Mutating a minibinder against a bacterial DUF2493 domain-containing protein

Target, a bacterial DUF2493 domain-containing protein: MKSIAVIGSRTFADYGLLEETLVDYQISKLISGGAKGADSLAERYATNHGIELVVFKPDWKKYGRGAGPIRNRDIVDAADLVIAFWDGKSKGTKSALDYAEQKNKQVIIKLITNP

Starting binder: QSLFEVLKKKMEADPEVRMFDVDAIEEFLLDPEIDEEDIVKYFASDPRLKKFYEKHKNEIFVLAKQERLEMSQ

Here is the predicted structure of the unmutated complex.
């Protein structure tokens, strides 16, 4: 079983694609950042399938503008596999993916077209 | 068109502000635990963001209050 982090676009709305992607894995816990889009759909998937959900929200009061990157590192550190539903442009998603590569984490990128 | 979408477009059109992670700014403004003092502090962290805030502060505060009320339902 794997701990799987889902990251990606805030405008990603294709739950079917997320389901198709995740159904192939035996998931011990699903890790999310608490944002809209990919994060919210992953949380819905975890709830629908009785999967333990771990959410890392940014601590804006403590870290200000650094809160997003710090939260993204926590997400990646906790995961065995990182799956990104990414438009190829989002800076936050790119930064998290770069960190995952730096940490030699397994990464799957689902390139998407935002509506 | 939501007020966040209008504000986001203004940030993306501003050559000094669009270099920041506009999606992260949106996530910050949508967080229900963030108050007006937090908003002022966040935008004051960089002169380019502070200038944008001073130009659009009424829109920013109306937006933050609106979204918090809608999310609290």
């Amino acid at each position: 079983m794997k701990s799987i982090a889902v990251i990606g676009s805030r405008t990603f709305a294709d739950y079917g694609l997320l389901e198709e992607t995740l159904v192939d894995y035996q998931i011990s816990k699903l890790i999310s950042g608490g944002a809209k889009g990919a994060d919210s759909l992953a949380e819905r998937y975890a709830t629908n399938h009785g999967i333990e959900l771990v959410v890392f929200k940014p601590d804006w009061k403590k870290y200000g503008r650094g809160a997003g990157p710090i939260r993204n590192r926590d997400i990646v550190d906790a995961a065995d596999l990182v799956i990104a539903f990414w438009d190829g442009k989002s800076k936050g998603t790119k930064s998290a993916l770069d960190y995952a590569e730096q940490k030699n984490k397994q990464v799957i990128i689902k390139l998407i077209t935002n509506p | 068109q939501s007020l966040f979408e209008v504000l986001k477009k203004k940030m993306e059109a501003d050559p000094e502000v669009r270099m920041f992670d506009v999606d992260a700014i949106e996530e910050f403004l949508l967080d229900p635990e963030i108050d007006e003092e937090d908003i002022v502090k966040y935008f004051a962290s960089d002169p380019r963001l502070k200038k944008f805030y001073e130009k659009h502060k009424n829109e920013i505060f109306v937006l933050a209050k609106q979204e918090r009320l809608e999310m609290s339902q």

All structures and binding changes described here are computed predictions, not experimental observations.

1. What happens if the starting binder, our first template, takes E to Y at position 27 and S to Y at position 45? Its E27 forms salt bridges with target R10 and R71 and rests against target W60, while its S45 hydrogen bonds to target R65. Prediction: The pair is predicted to be strongly deleterious, and the template stands. The mutant has no reliable binding mode, so the loss cannot be traced to either tyrosine.

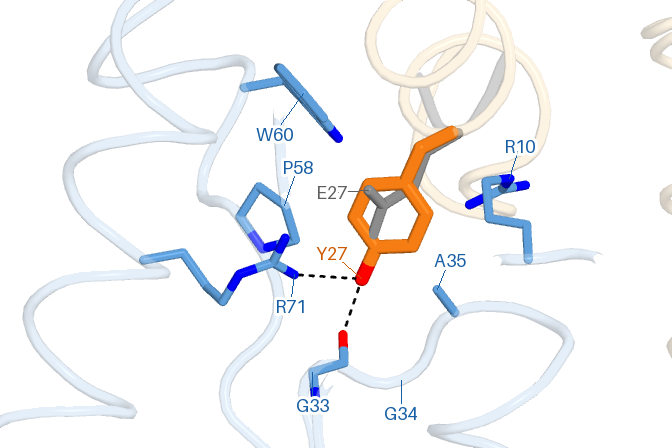
E to Y at position 27 near target R10, W60 and R71, with the old side chain gray, the new one orange and target residues blue. Each close-up shows one of several predicted models, with close polar atoms joined by dashes; some don't hold up in repeat predictions, and the text doesn't count them.

2. What about D to F at position 23 with L to D at position 49? Binder D23 lies against target R10, and binder L49 only grazes target R65. Prediction: This mutant is predicted to be neutral and is not kept. F23 touches target R10 and T11, and D49 makes a salt bridge with target R65. The added contacts bring no net gain, although one mutation could be masking the other.

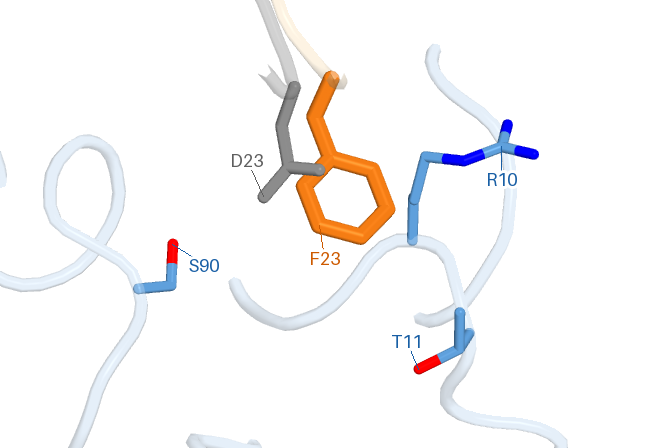
D to F at position 23, with target R10, T11 and S90.

3. How does the binder fare with D to T at position 23 and F to R at position 28? The old residues contact target R10 and W60, respectively. Prediction: The combination is predicted to be strongly deleterious, with no dependable placement on the target. An arginine may be a poor substitute for a nonpolar ring beside target W60, but the threonine could also contribute.

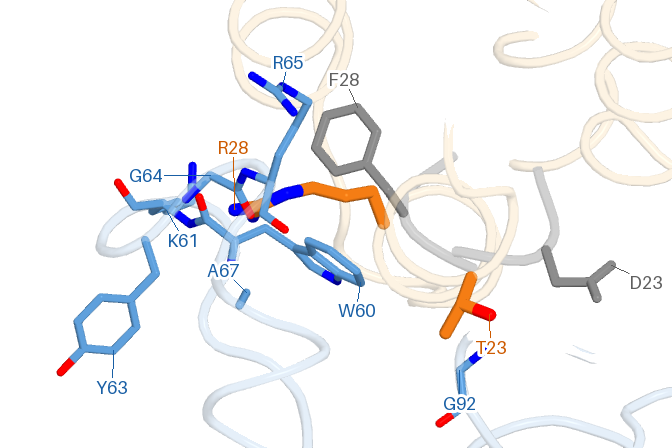
D to T at position 23 and F to R at position 28, overlaid on the template's pose near target W60, R65 and G92.

4. What does D to E at position 23 do alone? The binder's aspartate sits against target R10. Prediction: It is predicted to be beneficial, and this mutant becomes the template. E23 keeps the contact with target R10 and hydrogen bonds to target S90, despite approaching the like charge of target D87. The extra methylene probably lets the same acidic group reach a new partner.

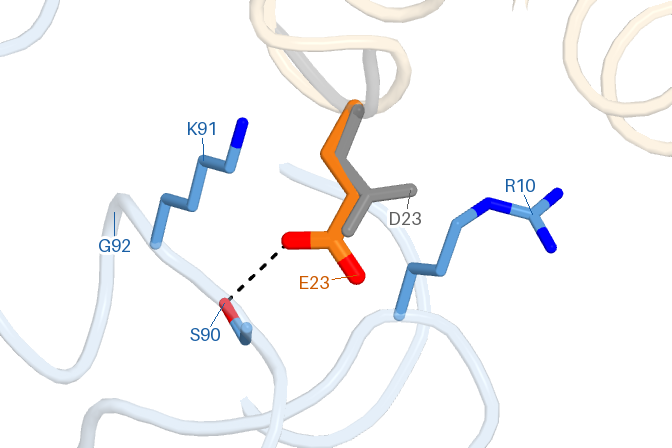
D to E at position 23, with target R10, S90, K91 and G92.

5. What follows from A to D at position 24 and F to M at position 28? Binder A24 scarcely reaches target W60, while binder F28 packs against it. Prediction: Together they are predicted to be beneficial, and both enter the template. D24 forms a salt bridge with target R10, and both new side chains contact target W60. The added charge pair may help, as may a flexible methionine fitting the indole ring, but their contributions cannot be separated.

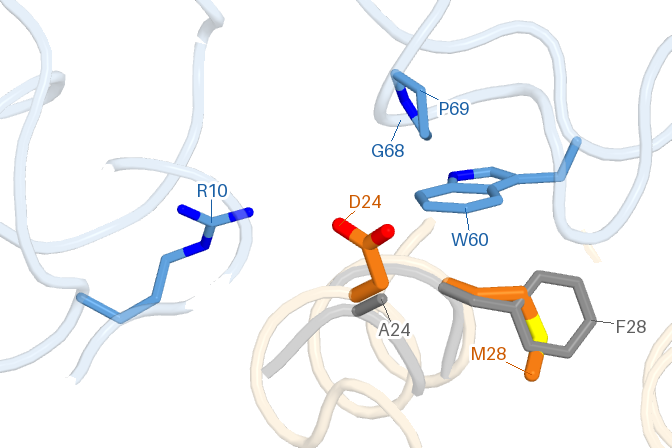
A to D at position 24 and F to M at position 28, with target R10 and W60.

6. What is the effect of L to E at position 30 with E to W at position 33? Binder L30 leans on target K36, and binder E33 hydrogen bonds through its backbone to target K61. Prediction: The effect is predicted to be strongly deleterious. W33 keeps the backbone bond and E30 pairs with target R10 and K36, but binder D24, E26 and E27 each lose a salt bridge, E26 switching from target K36 to R10. The new acid may be competing with its neighbors for the same partners.

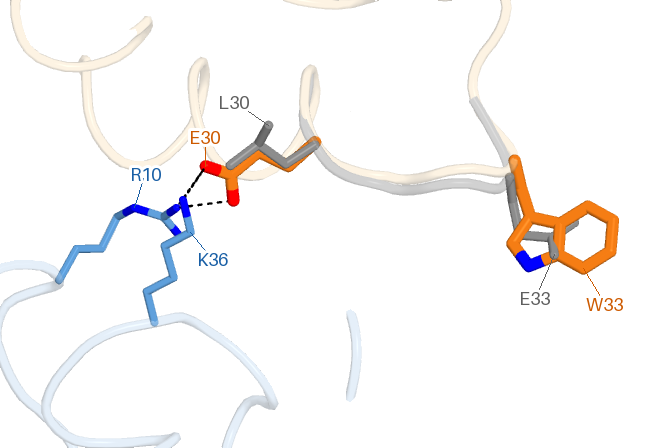
L to E at position 30 and E to W at position 33, with target R10 and K36.

7. How do M to S at position 28 and S to D at position 45 compare with the template? Binder M28 contacts target W60, and binder S45 hydrogen bonds to target R65. Prediction: They are predicted to be strongly deleterious. S28 still touches target W60 and D45 gains a salt bridge with target R65, while binder D24 loses its bridge to target R10. Small, polar serine probably covers the tryptophan poorly, though it may not be the only cause.

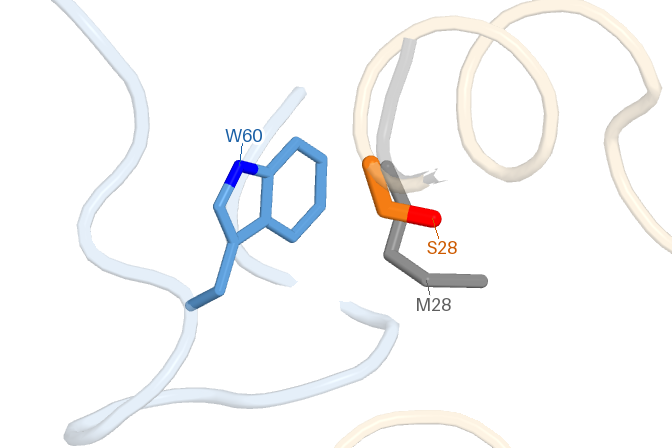
M to S at position 28, beside target W60.

8. What if the mutations are F to T at position 4 and M to Y at position 19? Binder F4 rests on target T11, and the backbone of binder M19 bonds to target K91. Prediction: This mutant is predicted to be deleterious. T4 hydrogen bonds to target K36 instead, Y19 keeps the backbone bond, and binder D24 loses its salt bridge. The new polar contact may not repay the loss of aromatic packing.

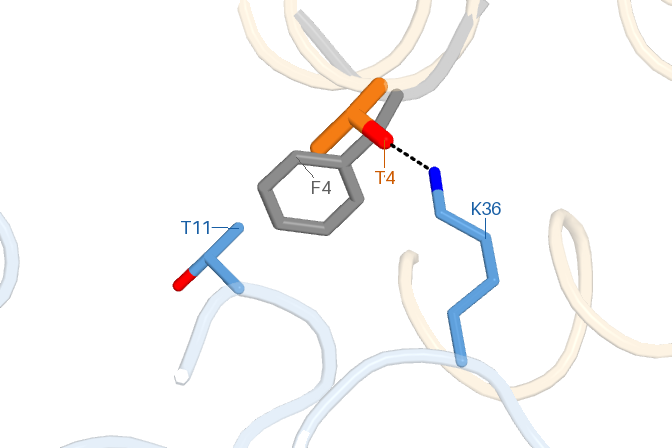
F to T at position 4, with target T11 and K36.

9. What comes of D to K at position 21 and I to Y at position 34, both in binder loops? D21 hydrogen bonds to the backbone of target G92, and I34 lies against target W60 and K61. Prediction: The pair is predicted to be strongly deleterious, leaving the bound arrangement uncertain. Lysine cannot accept a hydrogen bond as aspartate does, and tyrosine may crowd its neighbors. Either could be responsible.

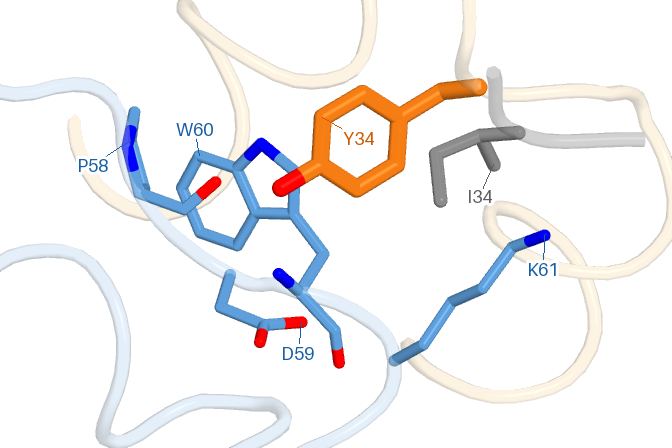
I to Y at position 34, overlaid on the template's pose near target P58, D59, W60 and K61.

10. How does the template respond to M to W at position 19 and E to A at position 27? Its M19 has a backbone bond to target K91, while its E27 pairs with target R10 and R71 and touches target A35, P58 and W60. Prediction: The change is predicted to be deleterious. W19 preserves the backbone bond, but A27 reaches only target W60. Alanine probably leaves too much of this patch uncovered.

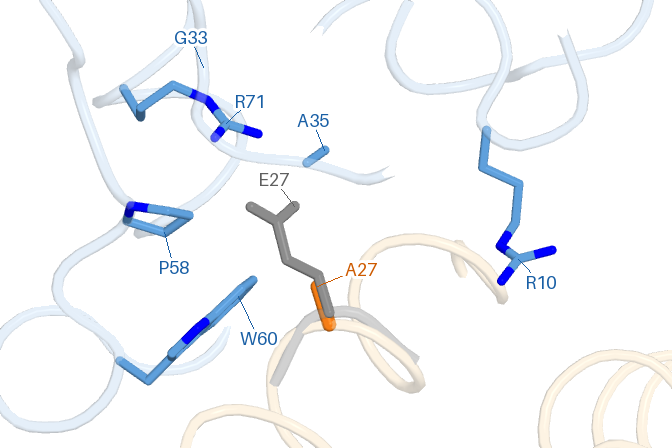
E to A at position 27, with target R10, A35, P58, W60 and R71.

11. What about E to M at position 27 with S to E at position 45? Binder E27 bridges to target R10 and R71, and binder S45 hydrogen bonds to target R65. Prediction: This mutant is predicted to be beneficial and becomes the template. M27 packs against target G34, A35, P58 and W60, while E45 lies along target G64 and R65 and bonds to the latter's backbone. Target R10 gains a salt bridge with binder E26 and loses the one with binder D24. Nonpolar packing at 27 and longer reach at 45 are both plausible reasons, but neither is isolated.

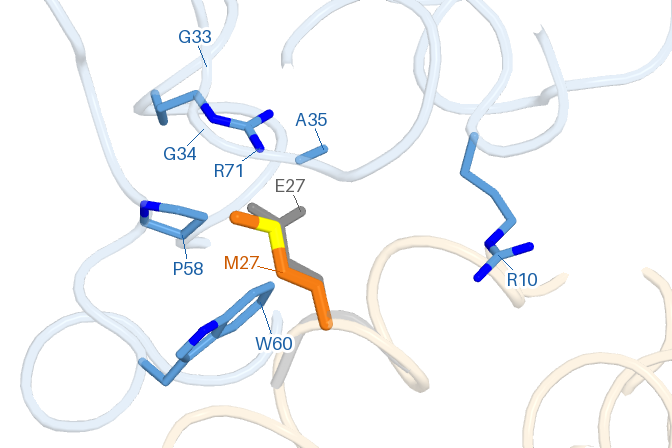
E to M at position 27, with target R10, G34, A35, P58, W60 and R71.

12. What do Y to F at position 42 and E to K at position 45 do? Binder Y42 contacts target W60, G64 and R65, and binder E45 bonds to the backbone of target R65. Prediction: They are predicted to be strongly deleterious. F42 retains the tyrosine's contacts, but K45 finds no lasting partner. A positive charge beside target R65 is the likelier problem, although the missing hydroxyl may matter too.

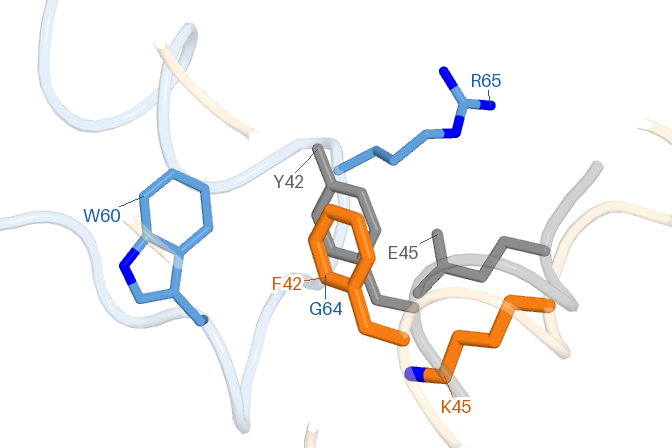
Y to F at position 42 and E to K at position 45, with target W60, G64 and R65.

13. What happens with L to W at position 30? In this template, the leucine just brushes target K36. Prediction: The mutation is predicted to be strongly deleterious. W30 makes no consistent contact with the target, and the binder shifts position. The bulky ring may be incompatible with the earlier arrangement, even though the leucine made so little contact.

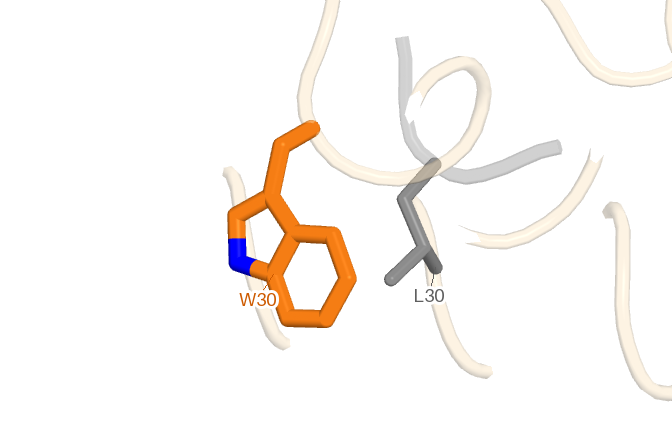
L to W at position 30, with the template overlaid on the mutant's pose and no target residue near enough to draw.

14. How does M to I at position 28 fare? The binder's methionine rests against target W60. Prediction: Isoleucine is predicted to be strongly deleterious. It still touches target W60, but binder D31 loses its contact with that ring, and binder E33 loses its backbone bond to target K61. A side chain that branches close to the backbone may fit less well than methionine and disturb the following loop.

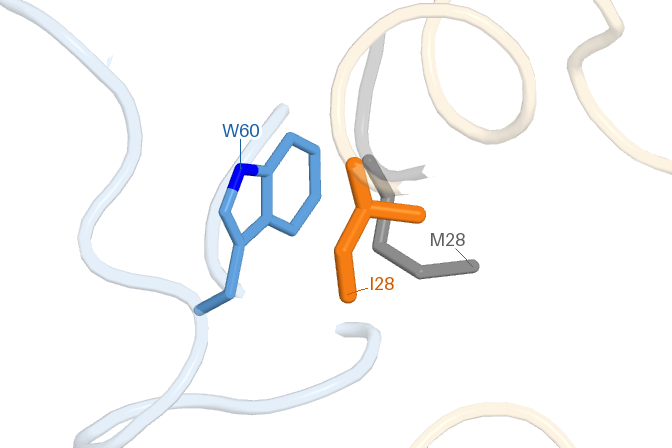
M to I at position 28, beside target W60.

15. What is the effect of M to D at position 19? This binder loop residue now makes only glancing contact with target K91. Prediction: It is predicted to be neutral, and the template keeps methionine. D19 has the same marginal contact and forms no salt bridge, which suggests that this side chain contributes little to the interface.

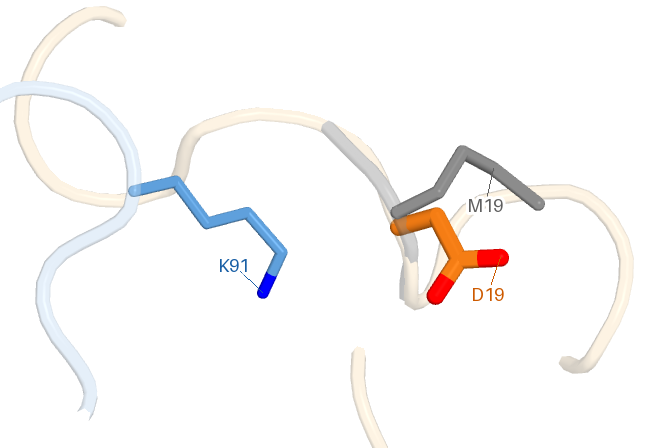
M to D at position 19, near target K91.

16. What follows from E to V at position 23 and D to P at position 38? Binder E23 hydrogen bonds to target S90 and the backbone of target R10, while binder D38 touches target K61. Prediction: The combination is predicted to be strongly deleterious, and no trustworthy complex emerges. Valine cannot make the glutamate's side-chain hydrogen bonds, and proline may strain the binder's third helix, so both could play a part.

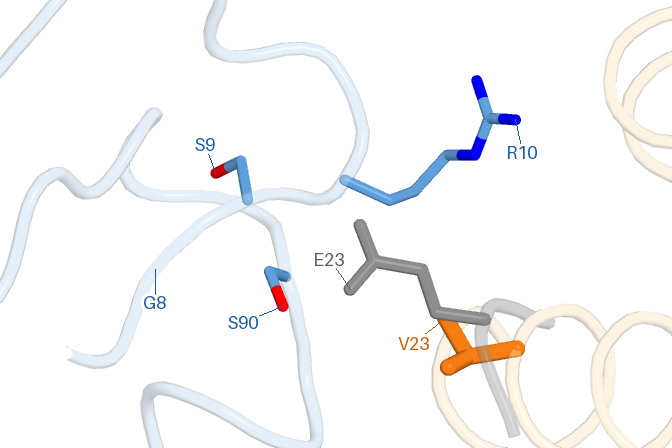
E to V at position 23, overlaid on the template's pose near target G8, S9, R10 and S90.

17. What if the binder takes F to M at position 20 and M to R at position 27? Its F20 lies against target R65, and its M27 covers target G34, A35, P58 and W60. Prediction: This mutant is predicted to be strongly deleterious and cannot be placed with confidence. Arginine would bring positive charge to a largely nonpolar patch next to target R71, a plausible cause, though losing the ring at 20 may add to it.

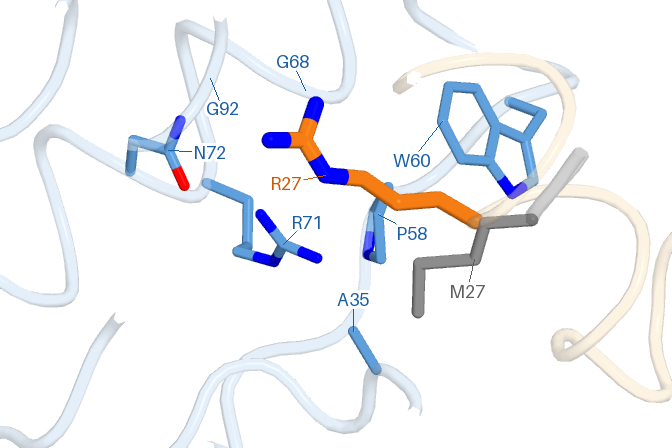
M to R at position 27, overlaid on the template's pose near target A35, P58, W60 and R71.

18. What does M to F at position 27 do alone? The binder's methionine contacts target G34, A35, P58 and W60. Prediction: The swap is predicted to be neutral, so methionine stays. F27 touches the same target residues, which suggests that this patch accepts either a flexible or an aromatic nonpolar side chain.

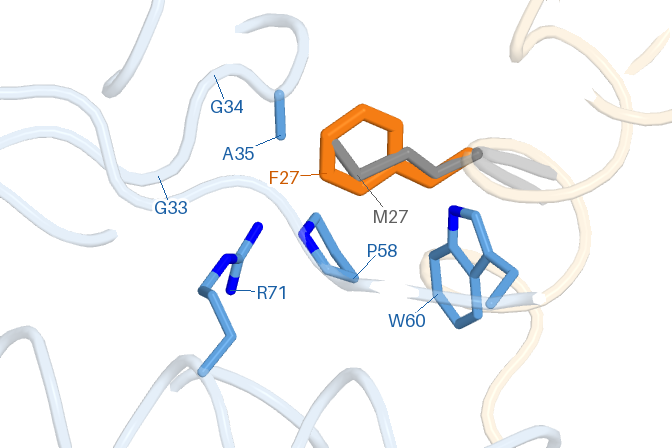
M to F at position 27, with target G34, A35, P58 and W60.

19. How do F to L at position 4 and D to P at position 38 fare? Binder F4 rests on target R10 and T11, and binder D38 on target K61. Prediction: The pair is predicted to be deleterious. L4 hardly reaches target R10 and T11. P38 still touches target K61, but binder E33 loses its backbone bond to that lysine. Reduced packing at 4, a backbone disturbed by proline, or both may explain the result.

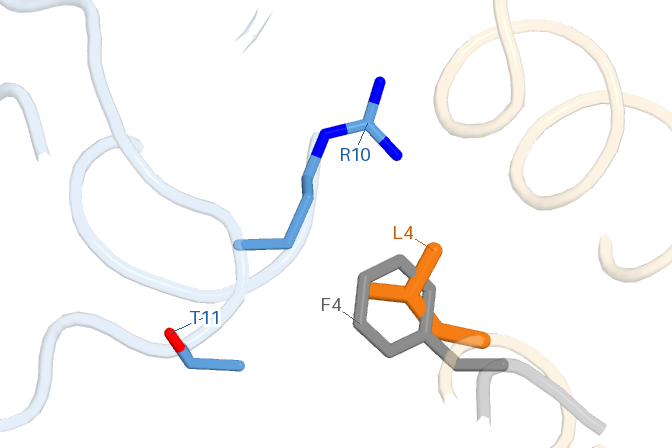
F to L at position 4, with target R10 and T11.

The best design overall is mutant 11: QSLFEVLKKKMEADPEVRMFDVEDIEMMLLDPEIDEEDIVKYFAEDPRLKKFYEKHKNEIFVLAKQERLEMSQ

It carries D to E at position 23, A to D at position 24, E to M at position 27, F to M at position 28 and S to E at position 45. Together these are predicted to be strongly beneficial relative to the starting binder, and the interface is modelled with confidence.

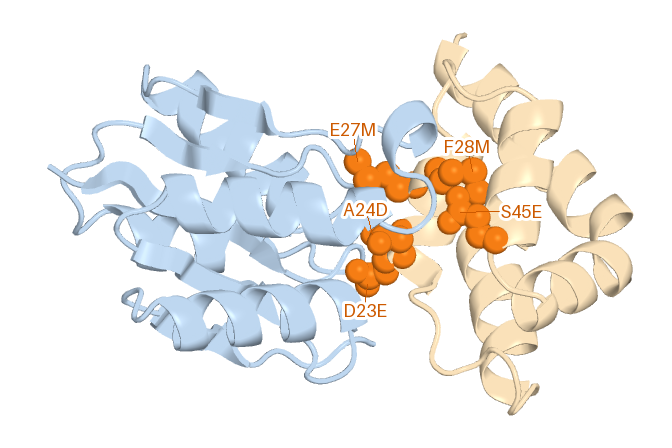
The whole final complex, with the target pale blue, the binder pale orange and the side chains that differ from the start as orange spheres.

What does this target want from a binder? The predictions favor close packing around target W60, supplied by binder D24, M27, M28, D31, I34 and Y42. Binder position 27 suits a sizeable nonpolar side chain, methionine or phenylalanine, that also covers target G34, A35 and P58. Position 28 appears sensitive to shape, with methionine much preferred to isoleucine.

Around that center, the predictions favor acidic side chains that reach specific partners. Binder E23 bonds to target S90 and the R10 backbone, binder E45 to the target R65 backbone, and binder D21 to the target G92 backbone, while binder E26 pairs with target R10 and K36. Phenylalanines at binder positions 4 and 20 add packing against target R10 and R65, respectively.

The predictions argue against tryptophan at binder position 30 and, less certainly because these mutations came in pairs, against positive charge at 21, 27, 28 or 45, small residues at 27 or 28, loss of the ring at 4, and proline at 38. Extra salt bridges are no guarantee of better predicted binding: the mutants that gain them through binder E30, D45 or D49 do not improve on their templates.